The starting design is a 79-residue minibinder that lays its third and fourth helices across the β-sheet and neighbouring loops of an archaeal TATA-box-binding protein. All the structures and effects on binding described here come from computation, not experiment.

Target: MVEDDDIEIQNVVASATFNQRLPLDRIAIYLENTEYEPEQFPGLVYRLENPKAAALLFGSGKVVCTGTKSPEQAKEATHKIIDELREADVEIDTKPDVTVQNIVASSQLEGTLNQKQ

Starting design: GEEVVIDVEAAMEILKEYFPELFEEMEKKLSPDSIVVVAALMAIVAEDIPDIEDEEERREFLKRVLEFLLRLFEEIESQ

Co-folded model of the target and the binder:
């Protein structure tokens, strides 16, 4: 039978921020399914399968997880990435702040508070 | 409490001004949600890159980053 327009796939973004630098070259050595070619892209790309997701890790401590089908999966994928980073014997000393958000929506709330200038 | 929020609207305006052909390609190939994420990632990259004094060299580097992200997000959306 015909698949209809009710099937909807959205890119959902979750982010985490570590209060430390991330050793991307070390992460690329210890984790599989990573791509780190800093001359082309300064972040590390880490691909997950369950849930299917792509995570981008930056030396600044920022992690962006995208490509999942729901906010719940985005949060699950982000936590899984954090767990794997800690298991890979890379020096992750802090618990990061994990947020599931539409980055544009966060900008709207900030803009309202700062309009006075 | 307060997190640092990436100014996606400013990043999108910069992308449209500096890389208009790539931005048009993004609009044709990617969903609106993916374009927002790419803009946010470009803002992150702009903060994280080495201090490149030459403006033309900095722009060429950012262009290559944007090309990389376009290919990456095409792959993501195809899955």
């Amino acid at each position: 039978m015909v698949e209809d327009d009710d099937i909807e796939i959205q890119n959902v973004v979750a982010s985490a921020t570590f209060n430390q630098r991330l050793p991307l070259d070390r992460i690329a050595i210890y984790l599989e399914n990573t791509e780190y070619e800093p001359e082309q892209f300064p972040g590390l790309v880490y691909r997950l399968e369950n849930p299917k997701a792509a995570a981008l890790l930056f030396g600044s401590g920022k992690v962006v997880c995208t490509g999942t089908k729901s906010p719940e999966q985005a949060k699950e994928a982000t936590h899984k990435i954090i767990d794997e980073l800690r298991e890979a014997d890379v020096e992750i000393d802090t618990k990061p702040d994990v947020t599931v958000q539409n980055i544009v929506a966060s900008s709207q709330l900030e803009g309202t508070l700062n309009q006075k200038q | 409490g307060e997190e640092v929020v990436i100014d996606v609207e400013a990043a999108m305006e910069i992308l449209k001004e500096y890389f208009p052909e790539l931005f048009e390609e993004m609009e044709k190939k990617l969903s609106p949600d993916s374009i927002v994420v790419v803009a946010a990632l470009m803002a992150i990259v702009a903060e994280d890159i080495p201090d490149i004094e030459d403006e033309e060299e900095r722009r060429e580097f950012l262009k290559r980053v944007l090309e990389f992200l376009l290919r990456l997000f095409e792959e993501i959306e195809s899955q």

Helix 3 sets L41 against the target's L56, F58 and V64, while helix 4 gathers V65, F68 and L69 around the target's F41. Salt bridges flank this hydrophobic centre, joining binder E47 to target K62 and binder E75 to target R47. Each mutant is made from, and compared with, the best design so far, its parent.

The first mutant combines E2K, in a loop with no lasting target contact, and L69M, at a leucine resting on target F41. It ranks lower. M69 meets target L56 instead, and the binder shifts, carrying its L41 toward target V13 and T66. Leaving F41 may be the cost, though the two changes are not separated here.

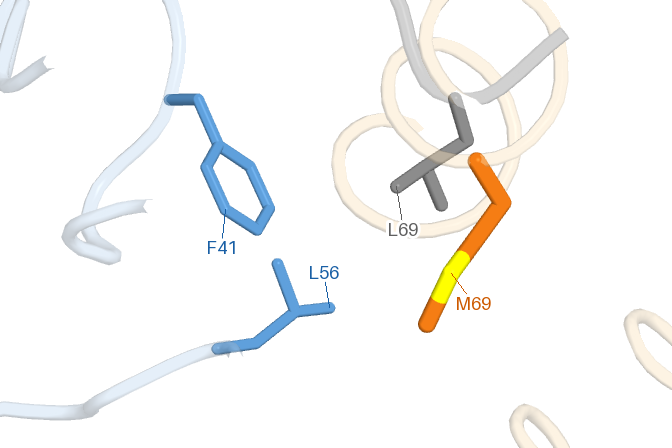
L69M beside target F41 and L56, with the old side chain gray, the new one orange and target residues blue. Each close-up shows one of several predicted models, with close polar atoms joined by dashes; only those that persist from model to model count as bonds in the text.

E75N replaces the glutamate paired with target R47. Predicted affinity is lower. The neutral asparagine only grazes the arginine and the binder slides again, suggesting that the salt bridge helps hold it in register.

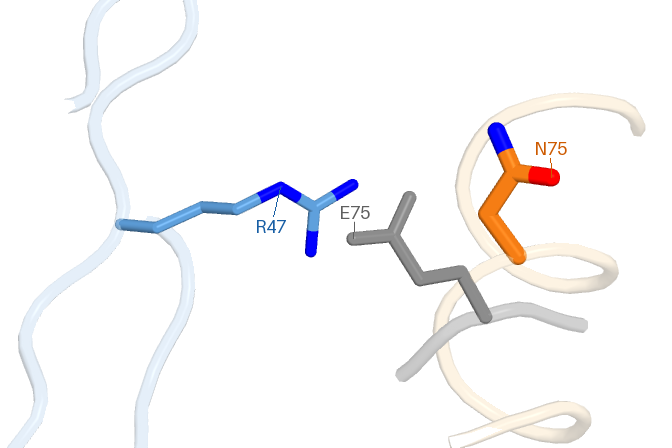
E75N beside target R47.

E75D keeps the charge facing target R47 but shortens the side chain. The predicted effect is negative. This bridge survives, but binder E47 loses target K62 and binder L72 leaves target V45, so reach seems to matter along with charge.

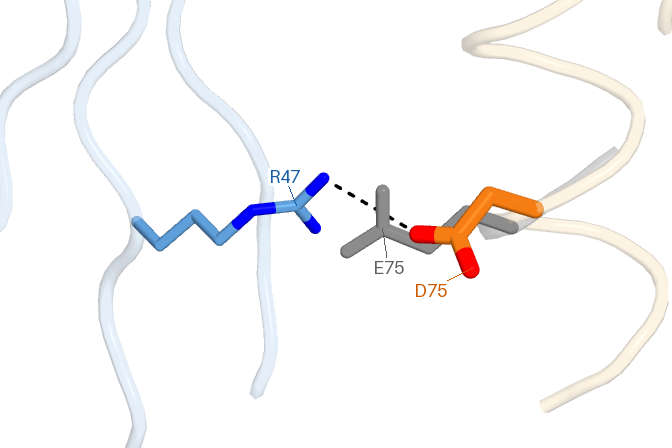
E75D beside target R47.

L69A trims the helix 4 leucine that leans on target F41. The mutant ranks lower. Alanine finds no stable partner, and helix 3 loses contacts with target F58 and P42. The leucine's bulk probably helps seat both helices.

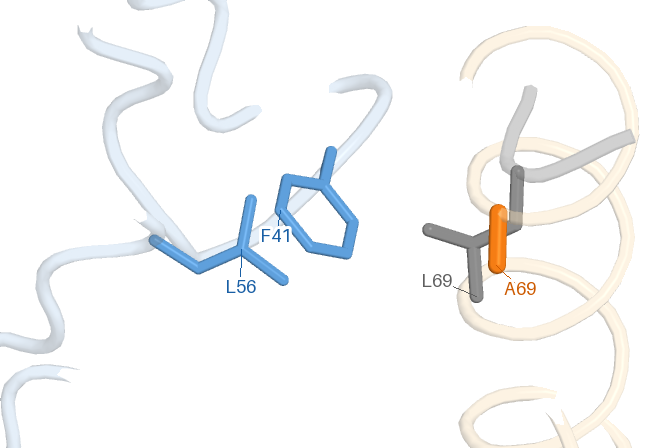
L69A with target F41 and L56.

In helix 3, D48N alters the aspartate hydrogen-bonded to target S60, and predicted affinity drops. N48 lies against target K62 instead, while binder L41 and I44 come off target F58. The hydrogen bond may have been tethering this end of the helix.

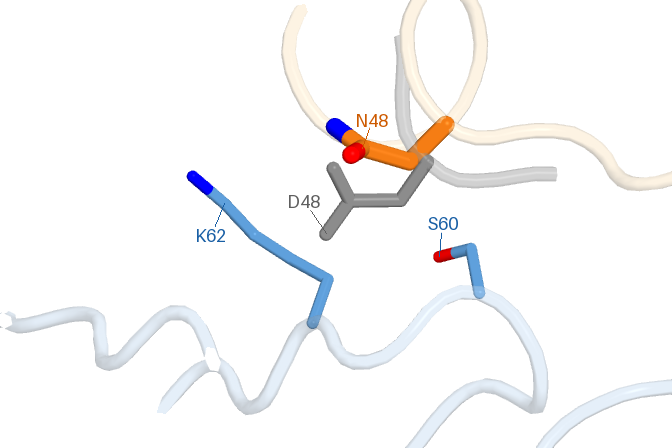
D48N near target S60 and K62, with the old binder overlaid on the new pose.

I76H puts histidine where isoleucine touches target A54. The predicted effect is negative. H76 makes no persistent contact and the binder moves, perhaps because a polar ring suits this small nonpolar patch poorly.

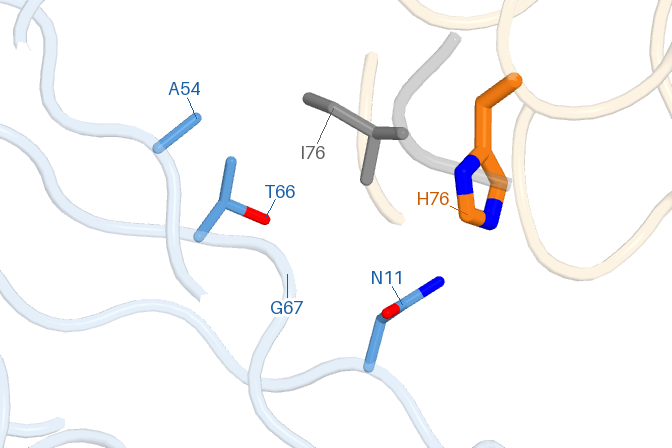
I76H with target N11, A54, T66 and G67.

D48L makes the partner of target S60 hydrophobic. This ranks below the parent. Like asparagine, leucine settles on target K62 as binder L41 leaves target F58, so hydrophobicity alone appears insufficient here.

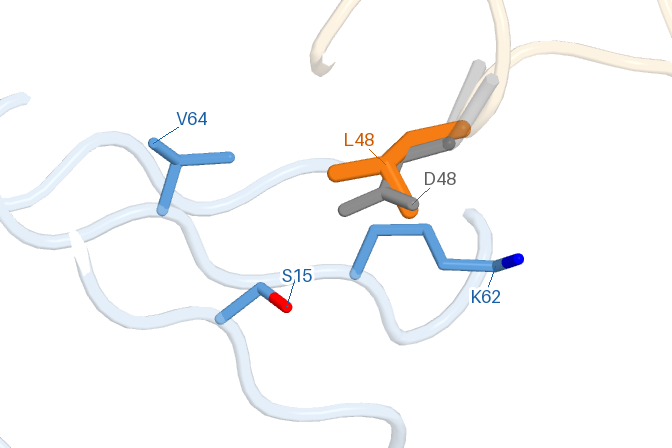
D48L near target S15, K62 and V64, with the old binder overlaid on the new pose.

D48E lengthens that same S60-bonded aspartate by a methylene. Predicted affinity is higher, and the change is carried forward. E48 keeps the hydrogen bond and also lies against target F58, so the extra carbon plausibly adds packing without sacrificing the tether.

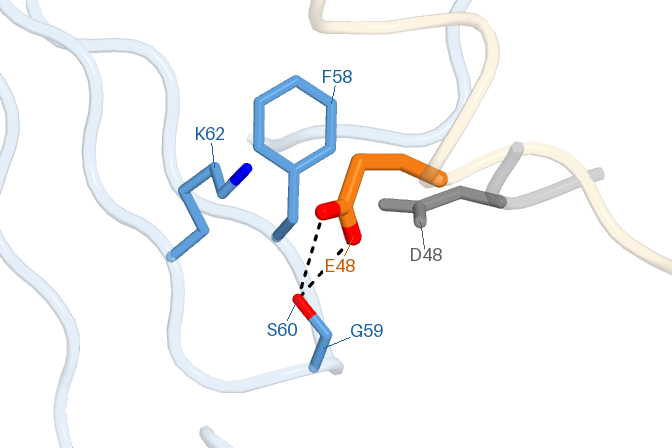
D48E with target F58, G59, S60 and K62.

L72Q changes a helix 4 leucine that, in this parent, just brushes target R47 and L56. The predicted effect is strongly negative. Q72 hydrogen-bonds to R47, but binder V45 loses target F41 and binder E48 loses target F58. The new bond probably cannot repay the cost of putting an amide beside a hydrophobic surface.

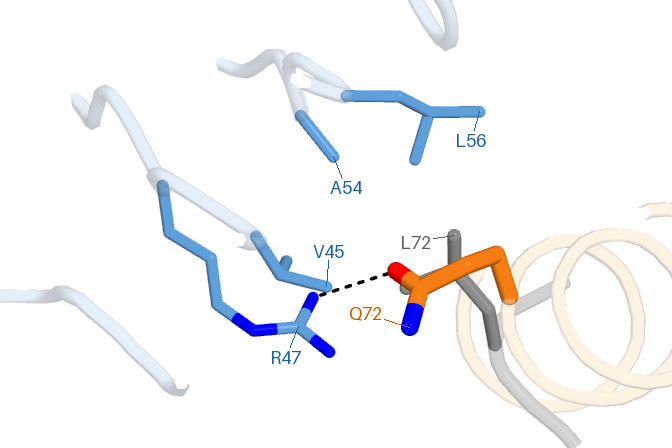
L72Q among target V45, R47, A54 and L56.

R71N and I76D come together, at an arginine lightly touching target Q40 and an isoleucine skimming target A54 and G67. The mutant ranks far lower. N71 has no regular partner, and D76 pairs with target R47 while binder E75 loses it. Binder Q79 also leaves target K52. Competition for the arginine is a plausible cause, but either change could contribute.

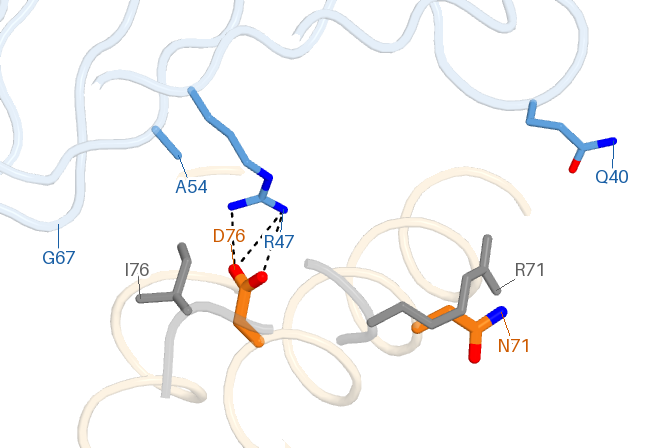
R71N and I76D with target Q40, R47, A54 and G67.

L22I changes a helix 2 residue that does not engage the target. Predicted affinity is essentially unchanged, and the parent stays. Isoleucine is equally uninvolved, as one would expect of a conservative swap away from the interface.

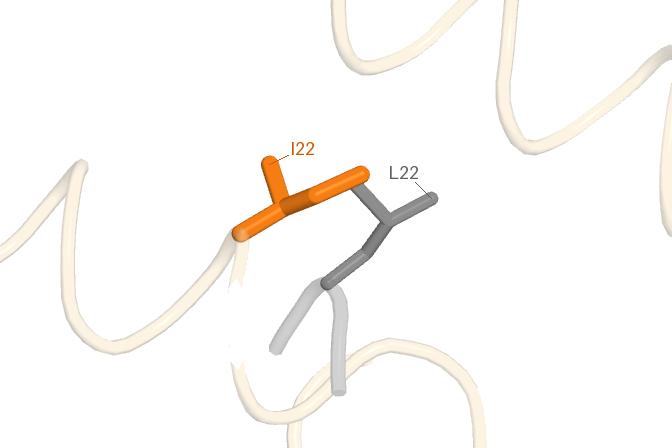
L22I, with no target residue near enough to draw.

F68W enlarges the ring lying on target F41 and V45. It ranks lower. Tryptophan keeps both partners, and binder V4 even picks up target Q101, so the contacts do not explain the result.

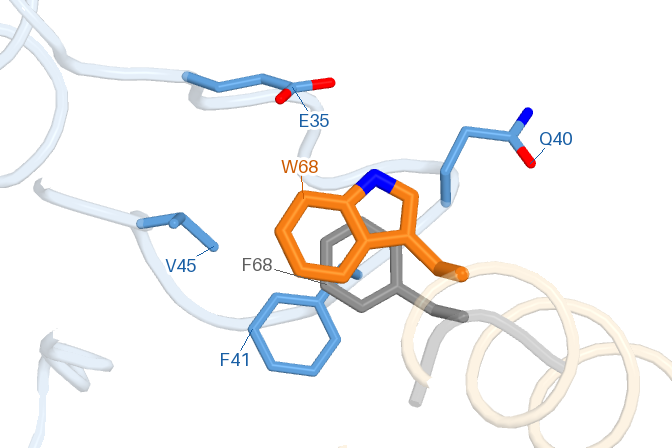
F68W with target E35, Q40, F41 and V45.

V65S puts a small polar residue in place of a valine touching target F41. The predicted effect is positive, and S65 joins E48 in the parent. The serine still touches F41 and hydrogen-bonds to the backbone of target Q40 through both its hydroxyl and its own backbone. As the binder resettles, E48 gains target P42 and the S60 backbone, and L72 closes onto target L56. This target loop seems to reward a partner for its exposed backbone.

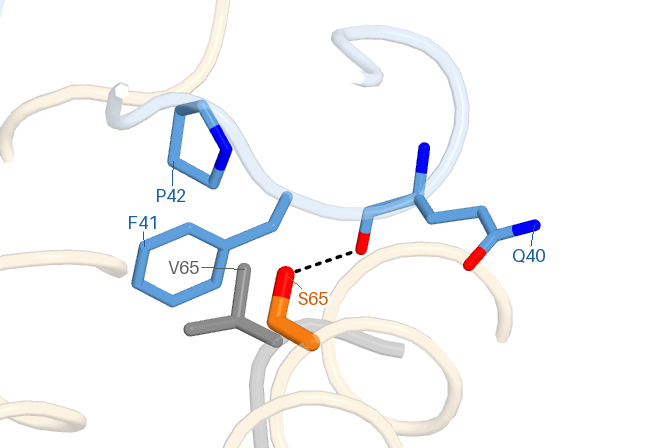
V65S beside target Q40, F41 and P42.

E47W replaces the glutamate bridging to target K62, while I76H replaces the isoleucine on target A54. Predicted affinity is much lower. W47 finds no lasting contact, H76 moves onto target G67, and binder Q79 lets go of target K52. Losing the bridge probably hurts, but I76H ranked lower by itself earlier and may share the blame.

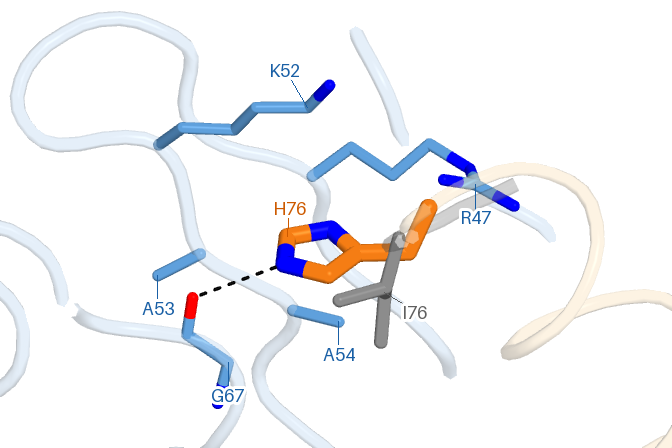
I76H near target R47, K52, A54 and G67, with the old binder overlaid on the new pose.

I6M changes a strand residue with no settled target contact, and E48V, in the same mutant, removes the glutamate that touches target P42 and F58 and bonds to S60. The pair ranks about level with the parent and is not kept. M6 stays unengaged, and V48 retains P42 and F58 without the hydrogen bonds. Unless M6 is compensating, packing may matter more than charge here: glutamate and valine both reach F58, whereas asparagine and leucine went to target K62.

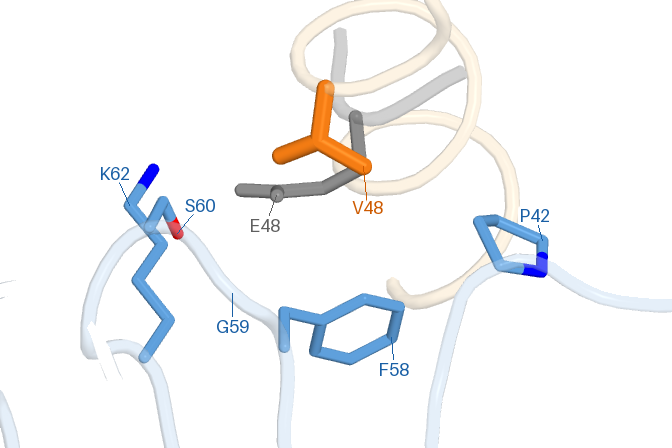
E48V with target P42, F58, G59, S60 and K62.

E2K, now alone, reverses a loop charge that has no fixed partner on the target. The predicted effect is neutral, so E2 stays. Lysine finds no partner either, which points to L69M as the likelier liability in the first mutant, although the parent has since changed.

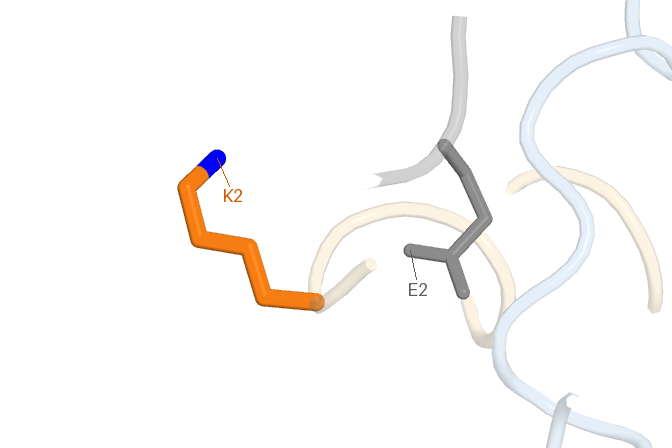
E2K, with the old binder overlaid on the new pose and no target residue near enough to draw.

D33A and V37L alter the start of helix 3, where both old residues touch target N11 and the valine also meets target V13. The mutant ranks higher, and both changes are kept. A33 stays on N11 and hydrogen-bonds to it through its backbone, while L37 keeps the valine's partners and adds target T66. The binder shifts: S65 leaves target F41, but V4 forms backbone hydrogen bonds with target V100 and N102, and V5 meets target V104. Better helix packing may let the binder's strand pair with the target's sheet, though neither change can be credited alone.

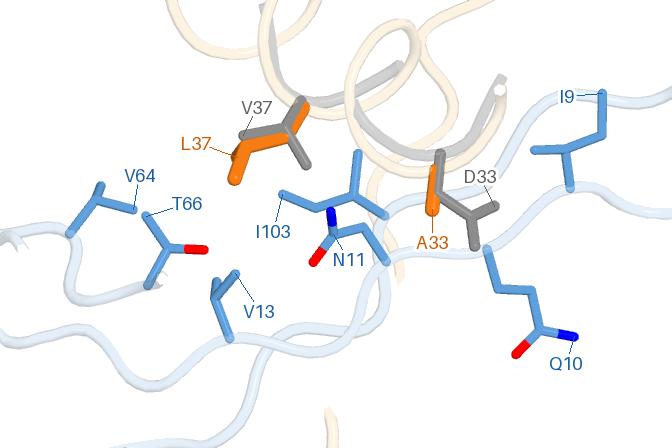
D33A and V37L with target I9, N11, V13, T66 and I103.

The best design carries D33A, V37L, D48E and V65S. Its predicted affinity is far higher than that of the starting design, and its interface is modelled with confidence.

Final design: GEEVVIDVEAAMEILKEYFPELFEEMEKKLSPASIVLVAALMAIVAEEIPDIEDEEERREFLKRSLEFLLRLFEEIESQ

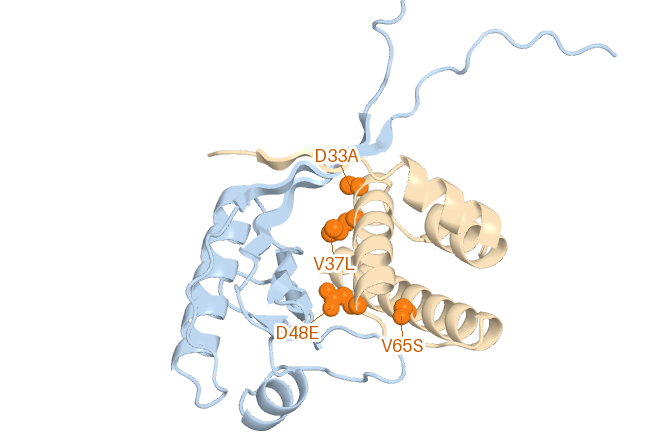
The whole final complex, with the target pale blue, the binder pale orange and side chains that differ from the start as orange spheres.

The predictions favor a binder that covers this target's sheet with hydrophobic side chains: L37, L41 and I44 over target V13, T66, L56 and F58, and F68, L69, L72 and I76 over target F41, V45, L56 and A54. At the rim, they favor glutamates at binder positions 47 and 75, reaching target K62 and R47, and a residue at 48 that lies on target F58, as glutamate does while also bonding to S60. Small residues suit the places where the binder's backbone comes close, with serine at 65 beside target Q40 and, together with L37, alanine at 33 beside target N11. In the best model, binder V4, I6 and V8 also pair through their backbones with the target strand from V100 to V104. The predictions argue against polar replacements at binder 72 and 76, a shorter side chain at 75, methionine or alanine at 69, tryptophan at 68, and asparagine or leucine at 48, and they disfavor poses that pull L41 off target F58.